The binder in this study covers a largely helical patch on GrdX, a protein from Peptostreptococcaceae. Tyrosine, methionine, valine and leucine side chains make the patch mostly hydrophobic, with charged residues around them. A 70-residue minibinder meets this surface with two of its helices.

Target sequence: MDKLIITNNSLVYEKFNKDIETLYLDKSSLYQLLECVRDLVYMGHSLYTHPLSGSIKPNETPYKSVVISKSKGVLDVESVAIIEKSMDSALRFMKNYPTPPWTENILKDFRIVDLSLIENAVSRMGNI

Starting binder sequence: QSRFEKFKIAIKAHKYAVNKGNDEMANHVLKGATKYLEEIEKNPKSEEEKEEAKEGRKILEEAIRDYESR

Predicted structure:
């Protein structure tokens, strides 16, 4: 209920849009998605998931989903620190390692992995 | 990361919002950074945090002066 999903992954939007408010950033890069999350955190939203959760490096996958609070409050300085470090880390990886020219089948696999990660995260929040 | 480091990150976030011309965001972030520093000042966890809070106050006052002078 107090969840907002920010995603550039169509599978996540298709899965959750009717159940959880979902901001779908079609055609946005992973870094542009992180910038959107940063701006929302600056306005008082709190991170419910880590922006770089999972084992896939940010230069390898173009897809990312983040869950934040739907409600706004006093600035969550902990969330600010996390998103800033996540963006710094993502930039460092992207500068040092180019994104491989993945086939569409591999891109579909990345979308599926991202969906699985966010499904697990949402499931754990709903039961707690 | 120390609470002082997190405070400094929040001040950088304020400066980002100012640079973008987003006064609503800039004010919201500044208010949050101020409250965060006040908690450190009121309840420092160490002598190091006491000294860091003094430096943090100088940083905050400079940010406020810079913002008010725009």
């Amino acid at each position: 209920m107090d969840k907002l999903i920010i995603t550039n992954n169509s599978l996540v939007y298709e899965k959750f849009n009717k159940d959880i408010e979902t901001l779908y950033l079609d055609k946005s890069s992973l870094y542009q998605l992180l910038e959107c999350v940063r701006d929302l955190v600056y306005m008082g939203h709190s991170l419910y998931t880590h922006p770089l959760s999972g084992s896939i490096k940010p230069n390898e996958t173009p897809y990312k989903s983040v869950v934040i609070s739907k409600s706004k409050g006093v600035l969550d300085v902990e969330s600010v620190a996390i998103i800033e470090k996540s963006m710094d880390s993502a930039l460092r990886f992207m500068k040092n390692y180019p994104t491989p020219p993945w086939t569409e089948n591999i891109l579909k696999d990345f979308r599926i992995v991202d969906l699985s990660l966010i499904e697990n995260a949402v499931s754990r929040m709903g039961n707690i | 990361q120390s609470r002082f480091e997190k405070f400094k990150i929040a001040i950088k976030a304020h400066k980002y919002a100012v640079n973008k011309g987003n006064d609503e965001m800039a004010n919201h972030v500044l208010k949050g950074a101020t409250k965060y520093l006040e908690e450190i000042e009121k309840n420092p966890k160490s002598e190091e945090e006491k000294e860091e809070a003094k430096e943090g106050r100088k940083i905050l006052e400079e940010a406020i002066r810079d913002y008010e002078s725009r």

All structures here are computed, and every verdict on binding comes from a prediction of interface quality, not from a measurement. Each mutant is compared with the parent sequence, meaning the best design up to that point.

## Mutant 1: Q1F

Q1F leaves the modelled interface essentially unchanged. Gln1, at the binder's N-terminus, only grazes target Ala81, whereas phenylalanine rests against both Ala81 and Glu78. Extra contact at a chain end evidently need not bring a gain, and the edit is not kept.

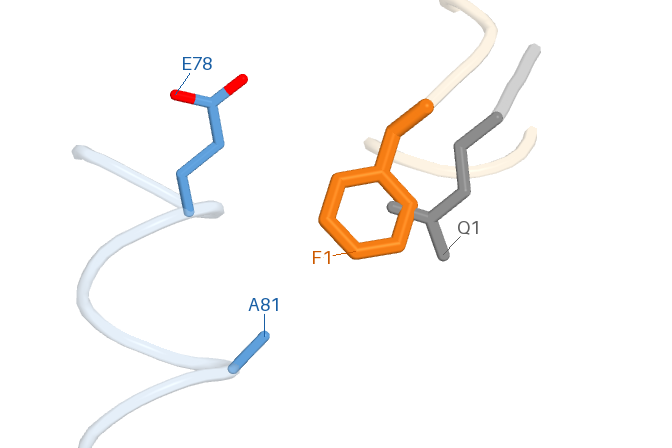
Q1F near target Glu78 and Ala81, with the old binder laid onto the new pose (old side chain gray, new one orange, target residues blue). These views use one predicted model apiece and draw its polar contacts as dashes; the text follows the consensus of the predictions, so the two can differ.

## Mutant 2: E24R

E24R is predicted to weaken binding sharply. Both side chains at this helix 2 position lie against target Met43, but arginine brings a positive charge close to target Lys72. The salt bridge from binder Lys6 to target Glu78 also disappears. Repulsion between like charges is a plausible cause, and Glu24 stays.

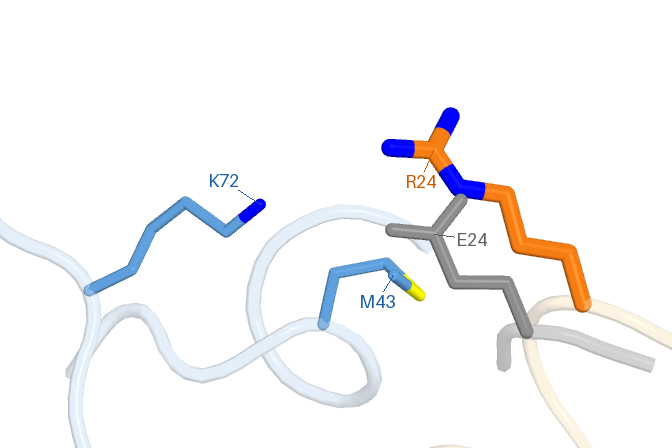
E24R beside target Met43 and Lys72.

## Mutant 3: M25V

With M25V, the modelled interface deteriorates severely. Met25 in helix 2 reaches across target Asp39, Tyr42 and Met43, while the mutant cannot be placed reliably on the target. Short, branched valine probably cannot fill the space that flexible methionine occupies, so the parent sequence stands.

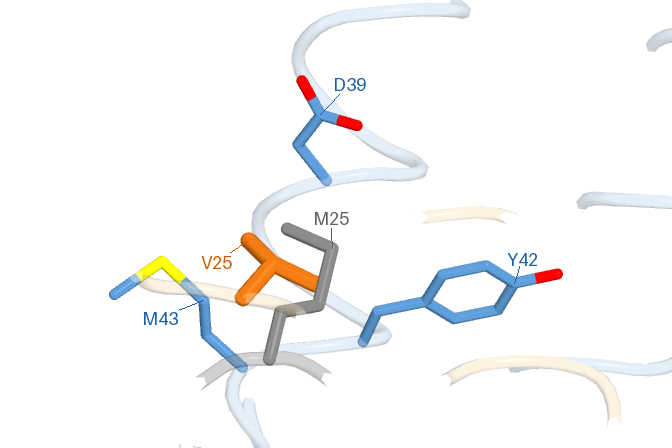
M25V with target Asp39, Tyr42 and Met43.

## Mutant 4: G32L

A large loss of predicted binding follows G32L. Gly32 in helix 2 sits lightly against target Val74, Leu75 and Val77, and with leucine there the binder has no dependable placement. These hydrophobic neighbours might seem to invite a bigger residue, but the helix probably passes too close to leave room. Glycine remains.

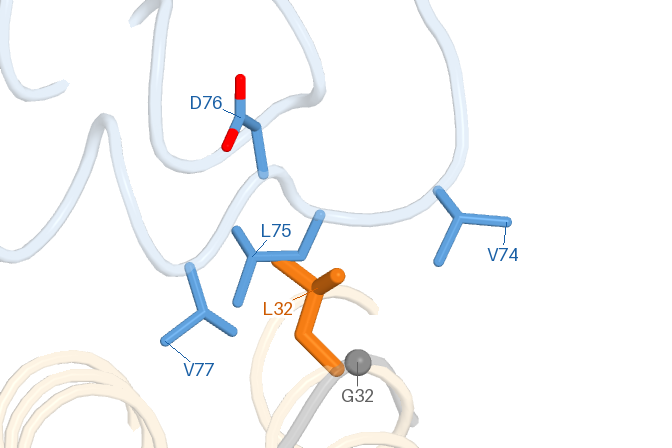
G32L, with the mutant laid onto the earlier design's pose, near target Val74, Leu75, Asp76 and Val77.

## Mutant 5: Q1M

Q1M improves the modelled interface. Methionine is less polar than glutamine, yet it only brushes target Ala81, just as glutamine does. The contacts do not explain the gain, especially since phenylalanine touches more of the target to no benefit. This mutant becomes the parent sequence.

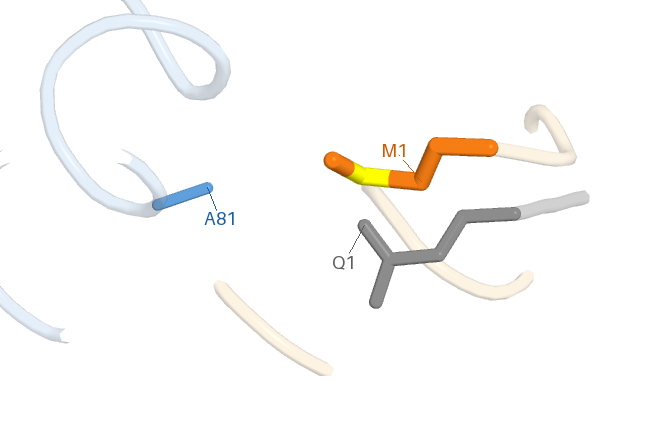
Q1M near target Ala81, with the old binder laid onto the new pose.

## Mutant 6: Y36H

Y36H is predicted to weaken binding greatly. In the parent's model, Tyr36 in helix 2 lies against target Val77 and hydrogen-bonds to the backbone of Leu75. Histidine keeps the Val77 contact but loses the bond, and contacts shift at binder Met1, Ile9 and Lys35. Its smaller, more polar ring may cover the valine less well. The edit is dropped.

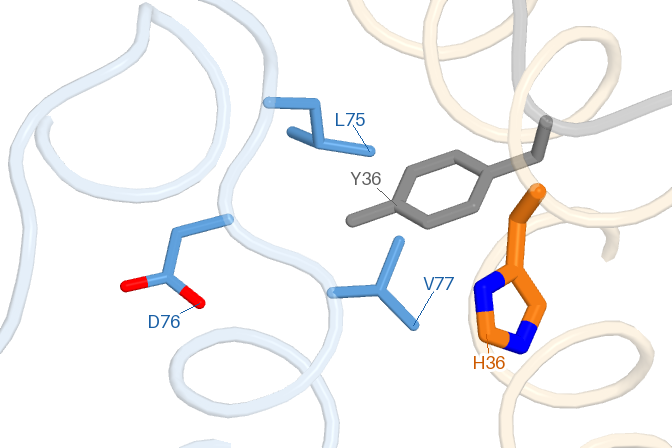
Y36H beside target Leu75, Asp76 and Val77.

## Mutant 7: Y16F

Y16F is predicted to strengthen binding. Tyr16 in helix 1 leans on target Arg38 and Tyr42 and forms a hydrogen bond with Arg38. Phenylalanine gives up that bond while keeping the ring against both residues. The ring therefore seems to be what matters, and the hydroxyl may not repay the cost of shedding its water. The parent sequence now carries Q1M/Y16F.

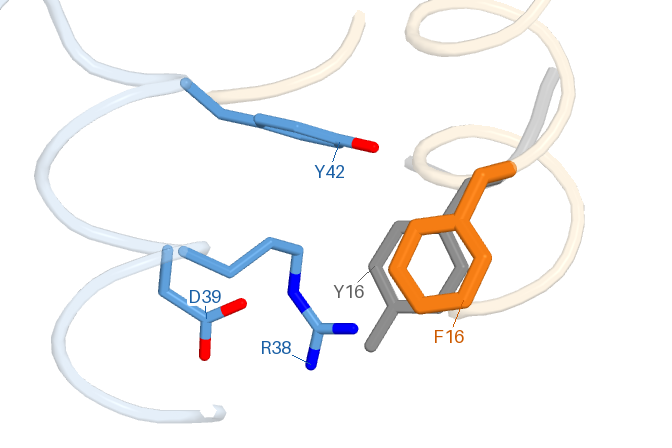
Y16F with target Arg38, Asp39 and Tyr42.

## Mutant 8: Y36H

On the new parent sequence, Y36H again makes the modelled interface much worse. Tyr36 here hydrogen-bonds to the backbone of target Leu75 and Val77, while histidine retains only the packing against Val77. The repeat suggests that the problem is histidine itself, whichever residue occupies binder position 16. Tyr36 is retained.

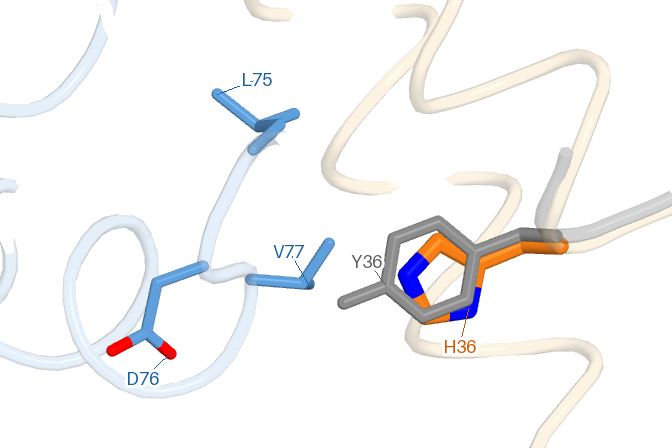
Y36H in the Q1M/Y16F background, beside target Leu75, Asp76 and Val77.

## Mutant 9: M25V

Predicted binding falls steeply with M25V in this background too. Valine touches target Tyr42 and Met43 but, unlike methionine, does not reach Asp39. Binder His28 also moves a hydrogen bond from the backbone of target Gly73 to that of Val74. This supports the idea that the position needs length as well as hydrophobicity, and Met25 stays.

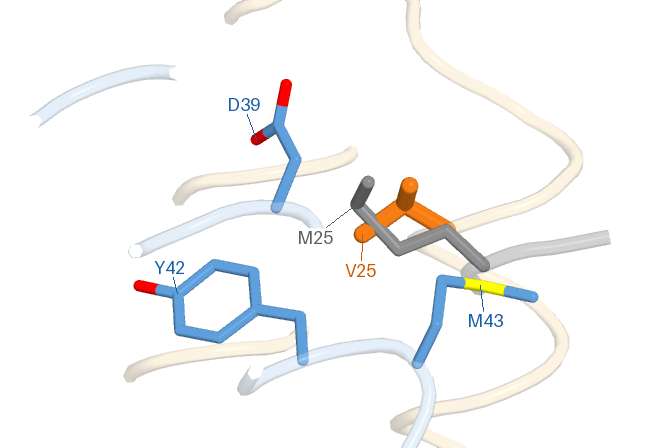
M25V in the Q1M/Y16F background, with target Asp39, Tyr42 and Met43.

## Mutant 10: Y36N

The modelled interface deteriorates markedly with Y36N. Asparagine makes neither of tyrosine's bonds to the target backbone and hardly reaches Val77, while binder Ile9 shifts from target Val77 to Ala81. A small polar side chain seems a poor cover for this hydrophobic spot, and the edit is discarded.

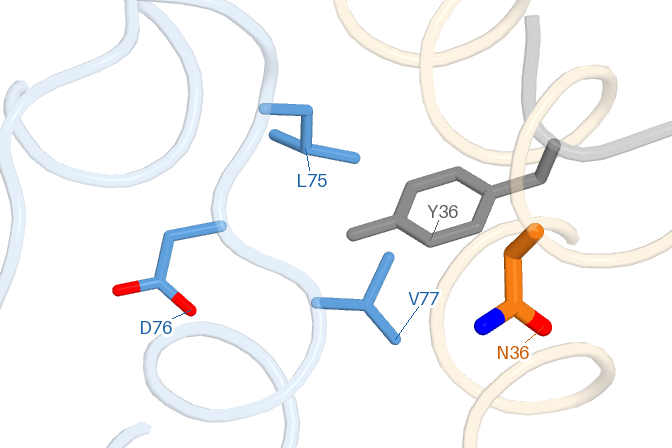
Y36N beside target Leu75, Asp76 and Val77.

## Mutant 11: A13F

A13F is predicted to weaken binding drastically. Ala13 in helix 1 fits its methyl group against target Tyr42, and the phenylalanine mutant yields no trustworthy arrangement of the complex. The alanine probably fills the available space already, so a ring would force the surfaces apart. The parent sequence is unchanged.

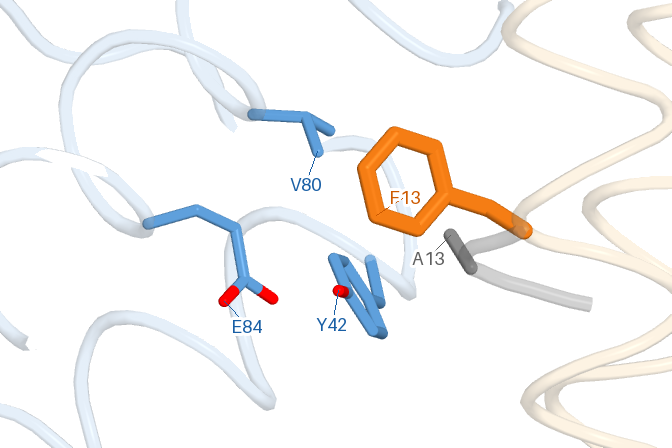
A13F with target Tyr42, Val80 and Glu84.

## Mutant 12: A10V

The modelled interface improves with A10V. Ala10 in helix 1 only skims target Leu75 and Val77, whereas valine nestles against both, probably filling a small hydrophobic gap. Other binder residues adjust: Met1 meets target Lys85, Lys6 moves from Val77 to Glu78, and Ile9 trades Val77 and Val80 for Glu84. The edit joins Q1M/Y16F in the parent sequence.

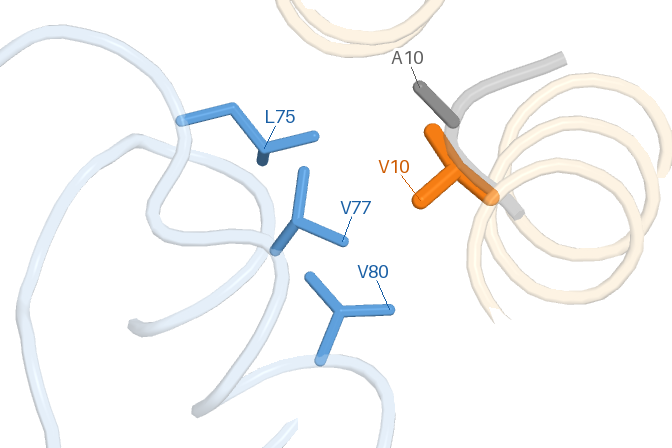
A10V among target Leu75, Val77 and Val80.

## Mutant 13: I9N

I9N brings a steep drop in predicted binding. Ile9 in helix 1 rests against target Glu84, which asparagine scarcely reaches, and binder Met1 loses its contact with target Lys85. Even a charged residue like glutamate has a hydrocarbon stem, which isoleucine probably covers better than asparagine can. Ile9 is kept.

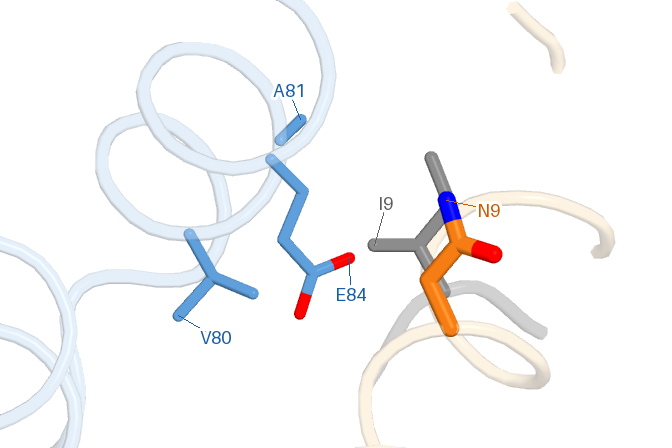
I9N with target Val80, Ala81 and Glu84.

## Mutant 14: K12H

K12H makes no appreciable difference to predicted binding. Lys12 in helix 1 has no consistent contact with the target, and histidine just grazes Glu84, while binder Val10 gains a contact with target Val80. The position appears peripheral, and the edit is not adopted.

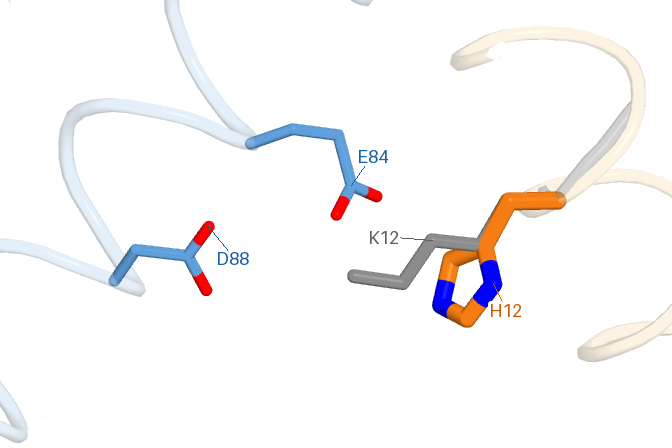
K12H near target Glu84 and Asp88.

## Mutant 15: Y36W

With Y36W, the modelled interface holds steady. Tryptophan lies against target Val77, as does tyrosine, which makes no hydrogen bond in this parent's model. Binder His28 loses its bond to the backbone of target Met43 without evident cost. Set beside histidine and asparagine, this suggests that a large aromatic surface matters more here than tyrosine's hydroxyl. With nothing gained, Tyr36 stays.

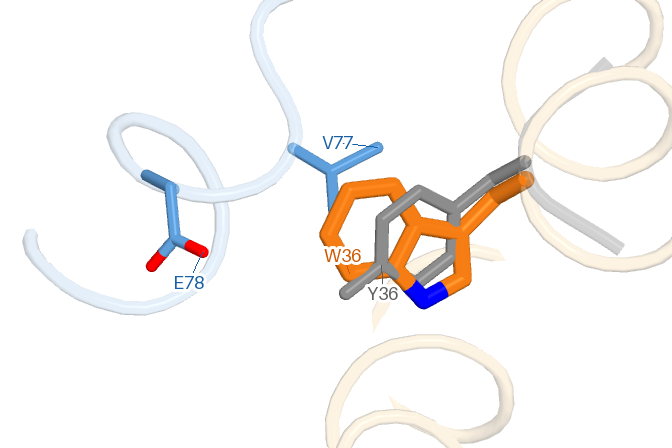
Y36W beside target Val77 and Glu78.

## Mutant 16: K35D

Predicted binding is about the same after K35D. Lys35 in helix 2 lies against target Val74, whereas the shorter aspartate makes no lasting contact, and the bond from binder His28 to the backbone of target Met43 is again lost. Neither the Val74 contact nor the positive charge appears essential. The edit is not carried forward.

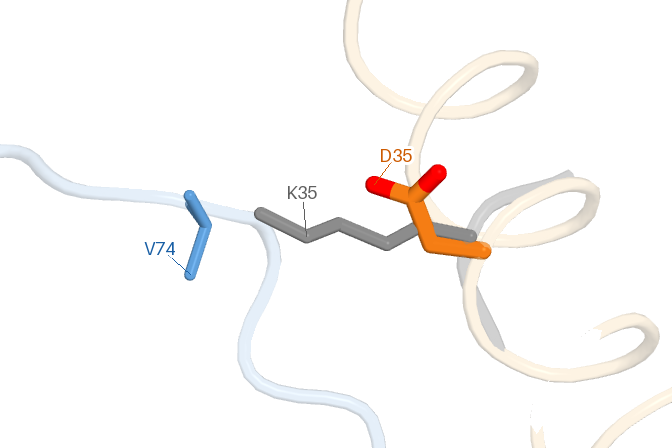
K35D near target Val74.

## What the target wants from a binder

The best design carries Q1M/A10V/Y16F. Its modelled interface is greatly improved over the start and is predicted with confidence.

Final binder sequence: MSRFEKFKIVIKAHKFAVNKGNDEMANHVLKGATKYLEEIEKNPKSEEEKEEAKEGRKILEEAIRDYESR

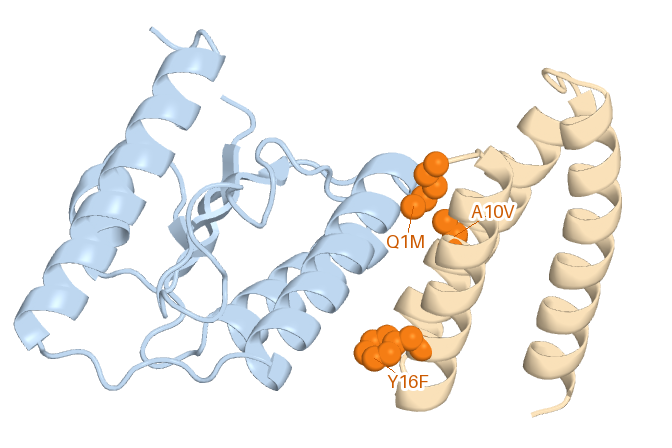
The whole final complex, with the target pale blue, the binder pale orange and the side chains that differ from the start as orange spheres.

The predictions favor close-fitting, mostly hydrophobic cover of two neighbouring areas of GrdX. Around target Tyr42 and Met43, they favor a long side chain at binder position 25, a small one at 13, and phenylalanine over tyrosine at 16, next to target Arg38. Around target Leu75 and Val77, they favor valine over alanine at binder position 10, glycine over leucine at 32, and a large aromatic residue, tyrosine or tryptophan, at 36.

Toward the edges, the models prefer isoleucine to asparagine at binder position 9 and, for unclear reasons, methionine at position 1. Binder positions 12 and 35 tolerate the edits tried. Binder Val29 contacts target Tyr42 and Leu75, His28 hydrogen-bonds to the target backbone, and Lys6 forms a salt bridge with target Glu78, but none of these is edited, so their importance is untested.

The predictions argue against bulky residues at binder positions 13 and 32, a short side chain at 25, smaller polar residues at 9 and 36, and a positive charge at 24, close to target Lys72.